Q: What is the target, and where does the binder sit?

A: It is a bacterial Sel1 repeat family protein. A 90-residue minibinder lies across several of its helices and neighbouring loops. All structures and changes in binding here are computed, not measured.

Q: The target sequence is: MAKFDPHELGPVIAGILSGAPPMPLDAGAPNSQMADRLRGLTADGLFPGQTINDPDMAAACLAAMWLRHGFLDDAHTLCQAIHTPTGSYWHGIMHRREGDYSNAKYWFRRVGDHPVFATLGAAARDIAALGDGPAARTMAAQDAWDPFYFIDMCEIAVGAGKPDDLLWRQVQRAEWEILFTFCRSGAIRGDRS

The starting binder is: SDFERLARAVYEVAKAMGIPEEEIQWFLGFLRELKEEGDPRFSRLYNHYLKGYYVPVRVARLMLRILKDAGKLPRFSERSREIIEKFLYT

Structure prediction before any mutation:
Amino acid sequence: MAKFDPHELGPVIAGILSGAPPMPLDAGAPNSQMADRLRGLTADGLFPGQTINDPDMAAACLAAMWLRHGFLDDAHTLCQAIHTPTGSYWHGIMHRREGDYSNAKYWFRRVGDHPVFATLGAAARDIAALGDGPAARTMAAQDAWDPFYFIDMCEIAVGAGKPDDLLWRQVQRAEWEILFTFCRSGAIRGDRS
Amino acid sequence: SDFERLARAVYEVAKAMGIPEEEIQWFLGFLRELKEEGDPRFSRLYNHYLKGYYVPVRVARLMLRILKDAGKLPRFSERSREIIEKFLYT
């Protein structure tokens, strides 16, 4: 799997991701130091000097930045306006973070079979193969990415007082990076028919 | 109190959605019973709300989710139930 490198994504994206705190499995705390930076940003502003060919994908990238820094309400507002399976994906992730797991599942049913699931499934199996315990073995043995299983694992970890669980946070980070990369490519290229 | 602050957020949102006062009062009473029984979702909601991390609409949705999980939506009038169901999936 290709390594996620923010420095290859342009100076604005690299700057926003520099020093971003780890994402917990729950809502966590918003990174308030970034609030003014993110409020001054438009979806176009993520891609200086580049033509935006898919505005929904560009908006998804902006929602991902708000989410990366723990601003769940701002991410939610943007996701609600994106009426595509990818928009539903970020919407479901936001509800999973806030702990509304049944709502997260509702939005993931609207995602359907997403193009990133094959890549994410492979990454999740590799991460889980390095982990311990029955949940890690289950994920390492899965043939296909199961977003509903991952919602359940997040719910169990948070309910056990472990929103900082390293294994699941690594899977969550891989999900964010893979989906963001998909959205950035779509925003700039405008393809995917 | 913790619960009263959460309840105020839910009250204001439910009132704005058009839920009748009497229905709001009984479901807040039921939610208070669930909080007293130790449902851990209330303490997480309180902590996040008081720190300003959650807006009132999110608090209201999560508290009404607790009510739905407890099987109490059928006790609403049909109109109120429809309003709440739409709200719960936003």

What does the site offer?

A: The target presents a loop from Asp26 to Pro30, acidic Asp73, Glu98 and Asp100, and a patch containing His76, His91, His95, Asn103 and Tyr106. Each step mutates the template, meaning the best binder so far.

Q: Binder Tyr49, in helix 3, has no stable contact with the target. Will the target be bound less tightly after Y49F?

A: No, more tightly, the prediction says, so Y49F enters the template. Phe49 makes no stable contact either, while binder Arg65 trades its hydrogen bond to target Ser102 for packing. That does not clearly explain the gain.

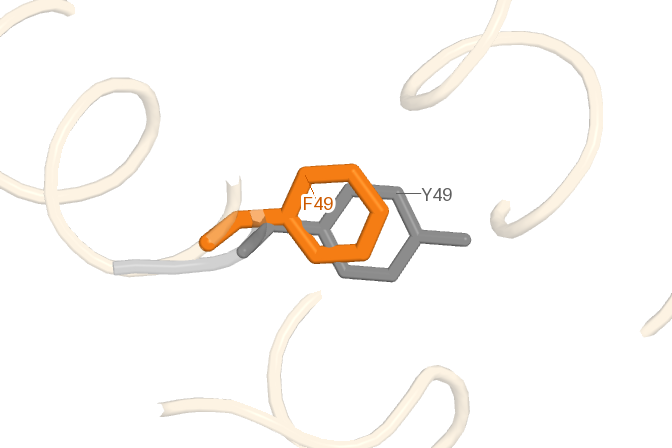
Y49F, with the old side chain gray and the new one orange; target residues, blue in close-ups, are too distant to appear. Dashes in these pictures mark polar contacts in a single prediction; some don't hold up in repeat predictions, and the text doesn't count them.

Q: Binder loop residue Tyr54 rests on target Ala27, and the backbone of the terminal Thr90 hydrogen-bonds to target His76, His95 and Asn103. Which way does affinity move with Y54N plus T90S?

A: Steeply downward, as modelled. No reliable bound arrangement emerges, and this step alone cannot separate the two mutations.

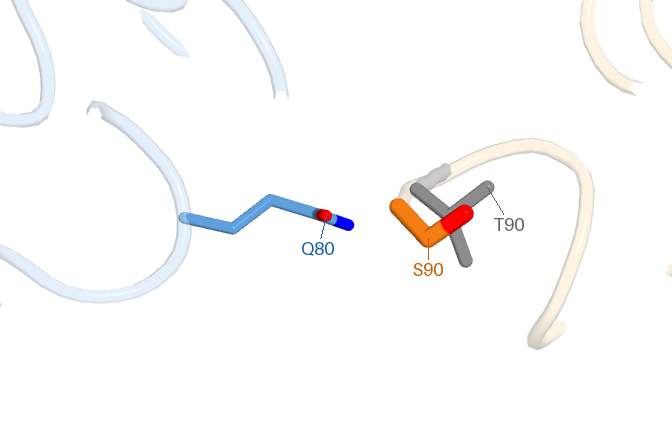
T90S beside target Gln80.

Q: Binder Leu88, in helix 5, hydrogen-bonds through its backbone to target Asn103. Explain what L88N does to binding.

A: It severely impairs predicted binding, and the binder cannot be placed with confidence. Asparagine has the same backbone, so the hydrophobic leucine side chain may be what holds this helix in position.

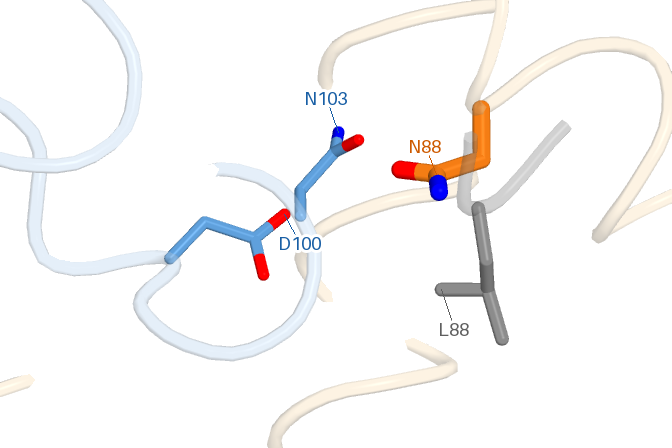
L88N laid onto the template's pose, with target Asp100 and Asn103.

Q: Binder Leu6 in helix 1 and Phe27 in helix 2 make no lasting target contact. Judge L6F with F27L: does binding drop?

A: No, predicted binding climbs, and both are kept. Neither new residue engages the target, and binder His48 and Arg58 lose hydrogen bonds to the backbones of target Gly28 and Leu72. The contacts leave the gain unexplained; better packing within the binder is one possibility.

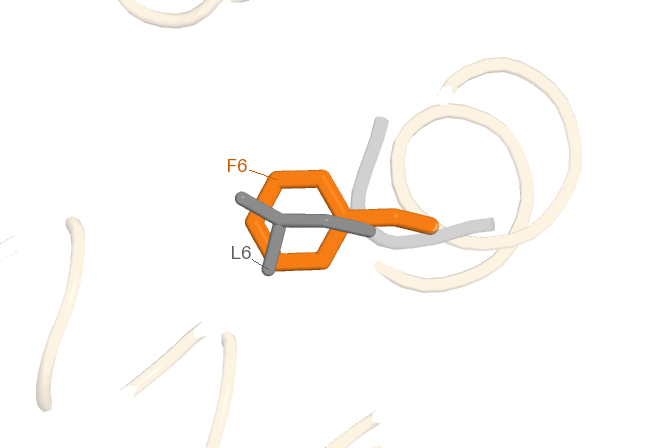
L6F, with no target residue near enough to draw.

Q: Binder Tyr89, in helix 5, lies against target Asn103 and Tyr106. Does Y89I tighten or loosen the modelled complex?

A: It loosens the modelled complex greatly. Ile89 touches only Tyr106, and binder Val55 loses a backbone hydrogen bond to target Asp73. A short, branched side chain probably cannot cover the surface that tyrosine does.

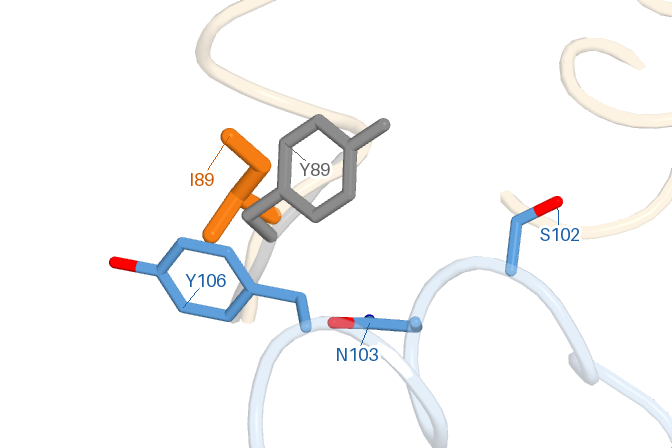
Y89I with target Ser102, Asn103 and Tyr106.

Q: Binder Arg58, in helix 4, presses against target Leu72 and Asp73 and forms salt bridges with Asp73 and Glu98. Is R58Q a downgrade from the template?

A: No, it is a large predicted upgrade and is carried forward. Gln58 touches Asp73 and hydrogen-bonds to Glu98. Binder Tyr53 shifts from target Pro30 to Ala27 and Gly28, and binder Tyr54 gains a hydrogen bond to the Glu98 backbone. Binder Val55 loses its backbone bond to Asp73, and binder Arg61 its salt bridge to target Asp100. The smaller glutamine may let the tyrosine loop settle better, outweighing the lost charge pairs.

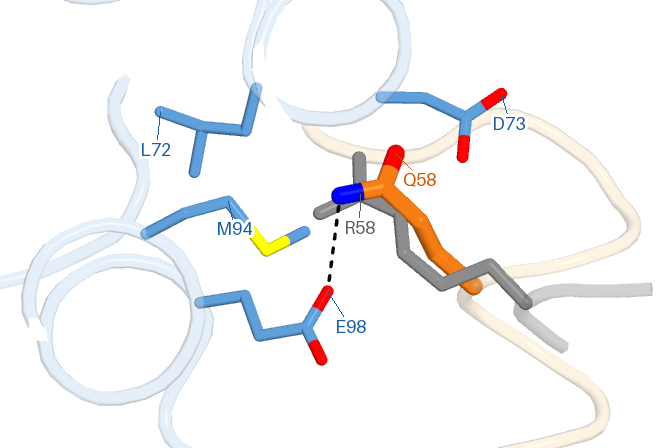
R58Q with target Leu72, Asp73, Met94 and Glu98.

Q: Binder Leu62, also in helix 4, leans on target Asp100. Will the target be held less tightly after L62P?

A: Yes, far less tightly by prediction, with no dependable pose. Proline lacks the backbone amide hydrogen a helix needs, so it likely distorts this contact-rich segment.

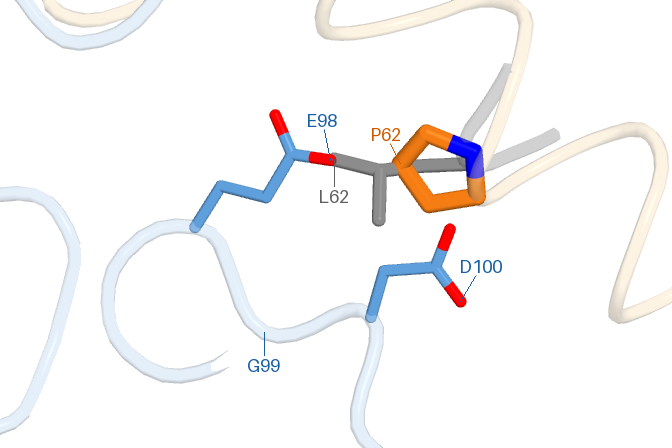
L62P laid onto the template's pose, with target Glu98, Gly99 and Asp100.

Q: Binder Leu88 still bonds to target Asn103 through its backbone. Where does affinity go with L88S?

A: Predicted affinity falls sharply, and the binder's placement becomes uncertain. Serine, like asparagine, is polar, which again suggests a need for hydrophobic bulk here.

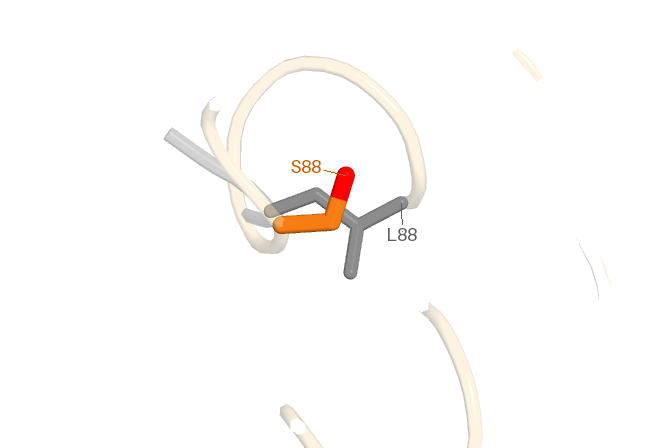
L88S laid onto the template's pose, with no target residue close enough to show.

Q: Binder Tyr89 now touches target Tyr106, and the binder's Thr90 backbone bonds to target His76, His91 and His95. What do Y89F and T90I together do to binding?

A: They greatly weaken computed binding, leaving no trustworthy pose. Each removes a hydroxyl, but the pair cannot show which change matters.

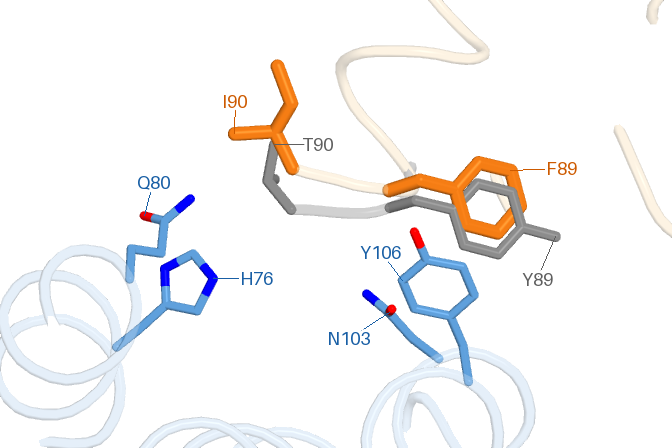
T90I and Y89F laid onto the template's pose, with target His76, Gln80, Asn103 and Tyr106.

Q: Binder Tyr54 contacts target Ala27 and Glu98 and hydrogen-bonds to the latter's backbone. Judge Y54A: does binding drop?

A: Yes, predicted binding drops a long way. Ala54 has no stable contact, binder Tyr53 slips from target Ala27 and Gly28 to Pro30, and binder Gln58 leaves target Asp73. New contacts from binder Leu62 and Thr90 do not compensate. Tyr54 seems to tie two target loops together.

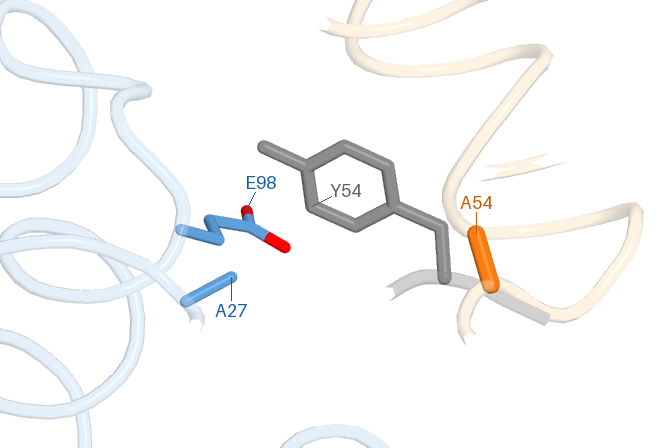
Y54A with target Ala27 and Glu98.

Q: Binder loop residue Tyr53 covers target Ala27, Gly28 and Ala29. Binder Arg65, in helix 4, forms a salt bridge with target Asp100 and a hydrogen bond with Ser102. Do Y53F and R65F tighten or loosen the complex?

A: They loosen the modelled complex and change the pose. Phe53 meets the target's first three residues, Thr119, Ala122 and Ala123, while Phe65 meets target Leu130, Leu166 and Leu167. Losing polar groups may favor a greasier surface, though neither mutation is isolated.

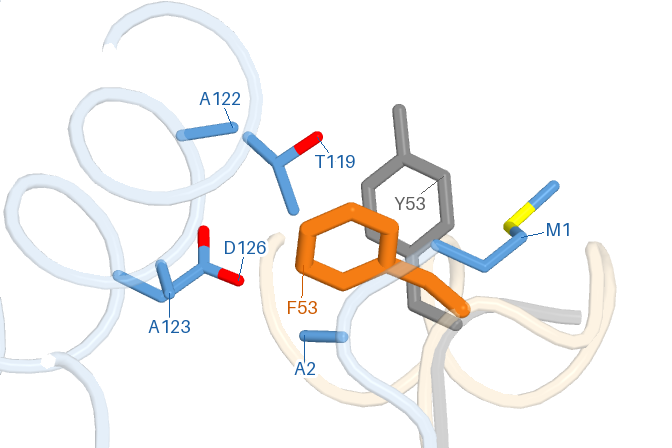
Y53F, with the old binder laid onto the new pose, near target Met1, Ala2, Thr119, Ala122, Ala123 and Asp126.

Q: Binder Thr90 holds the three target histidines through its backbone. Should T90I alone count as a downgrade?

A: Yes, a large one in the predictions. Ile90 keeps those bonds and adds contact with target Gln80, so a hydrophobic side chain may simply suit this polar patch poorly. T90I could thus account for the loss seen alongside Y89F.

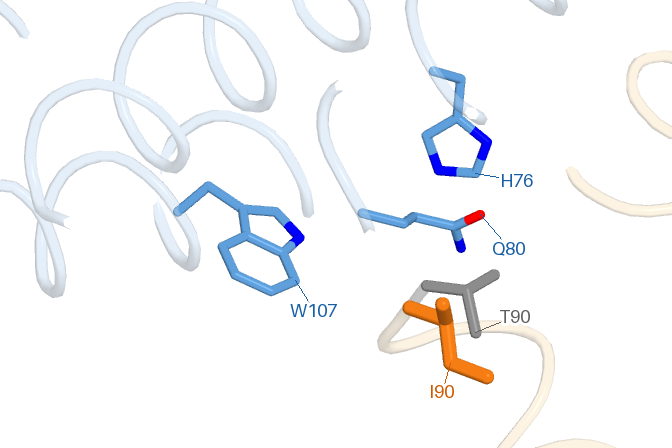
T90I with target His76, Gln80 and Trp107.

Q: Binder Tyr53 spans target Ala27 to Ala29, and binder Tyr89 meets target Tyr106. Is the target bound less tightly after Y53Q and Y89M?

A: Yes, much less tightly, as computed. Gln53 retains only target Gly28, hydrogen-bonding to its backbone. Met89 still touches Tyr106, and binder Leu62 gains target Glu98. Flexible chains may replace flat rings poorly, but either mutation could be responsible.

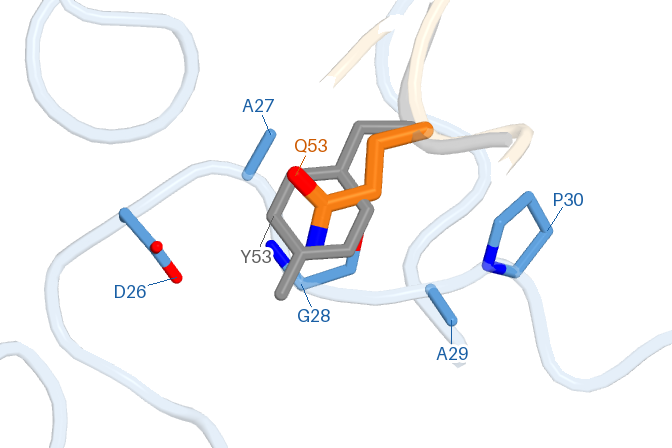
Y53Q with target Asp26 through Pro30.

Q: Binder Glu33, in helix 2, has no persistent target contact, while Thr90 has its backbone bonds to the target histidines. Which way does affinity move with E33R and T90S?

A: Predicted affinity stays about level, and the template is unchanged. Arg33 also lacks steady contact, and the Ser90 backbone swaps target His91 for Asn103. Serine appears tolerated, which points to Y54N in the earlier pair, although that template differs.

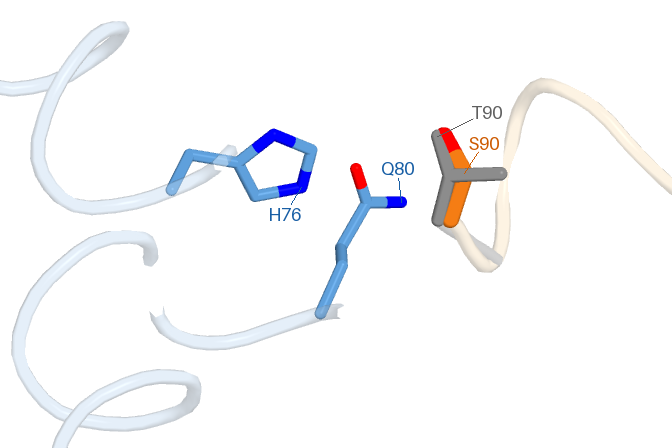
T90S with target His76 and Gln80.

Q: Starting from those same Thr90 backbone bonds, explain what T90E does.

A: It leaves predicted binding essentially unchanged and is not adopted. The Glu90 backbone keeps all three histidines and adds target Asn103. Polarity seems to matter more than size here.

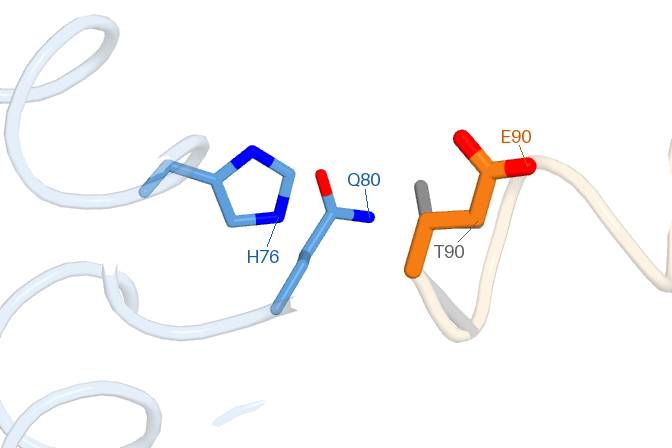
T90E with target His76 and Gln80.

Q: Binder loop residue Val55 sits against target Asp73. Judge V55Y: does binding drop?

A: Yes, heavily, in the model. Tyr55 keeps that contact and adds a hydrogen bond to target Asp74, so the contacts do not explain the loss. The larger ring may strain the loop.

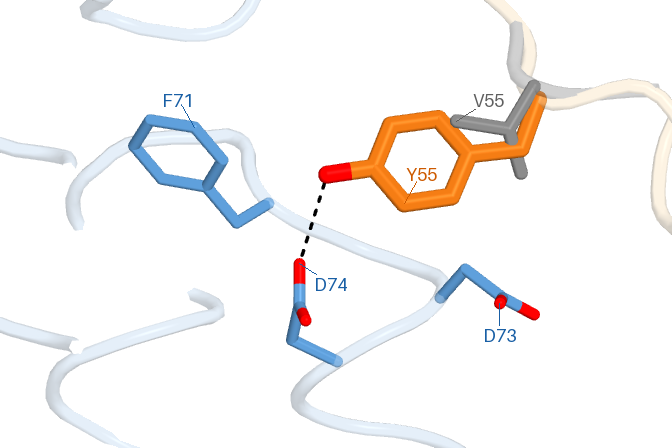
V55Y with target Phe71, Asp73 and Asp74.

Q: Which design ranks best overall?

A: The one carrying L6F, F27L, Y49F and R58Q. It is predicted to bind far better than the start, with a confidently modelled interface.

Its sequence is: SDFERFARAVYEVAKAMGIPEEEIQWLLGFLRELKEEGDPRFSRLYNHFLKGYYVPVQVARLMLRILKDAGKLPRFSERSREIIEKFLYT

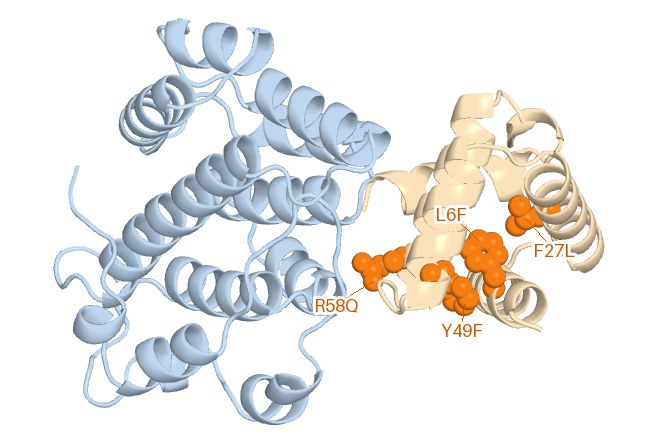
The whole final complex, with the target pale blue, the binder pale orange and side chains that differ from the start as orange spheres.

Q: What does this target want from a binder?

A: The predictions favor a binder loop with Tyr54 bridging target Ala27 and Glu98, a compact Val55 and probably Tyr53, which is never changed alone. In helix 4, they prefer neutral Gln58 to arginine despite the acidic surroundings, while Arg61 and Arg65 supply salt bridges to target Glu98 and Asp100, and Leu62 adds packing. At the binder's tail, they favor hydrophobic Leu88, Tyr89 against target Tyr106, and a polar residue 90 whose backbone meets the target histidines. Away from the interface, they favor Phe49 and the Phe6 and Leu27 pair.

They argue against proline in helix 4, trimming Tyr54, a bulky ring at 55, small polar residues at 88, isoleucine at 89 or 90, and phenylalanine at both 53 and 65. An extra contact alone does not ensure better predicted binding.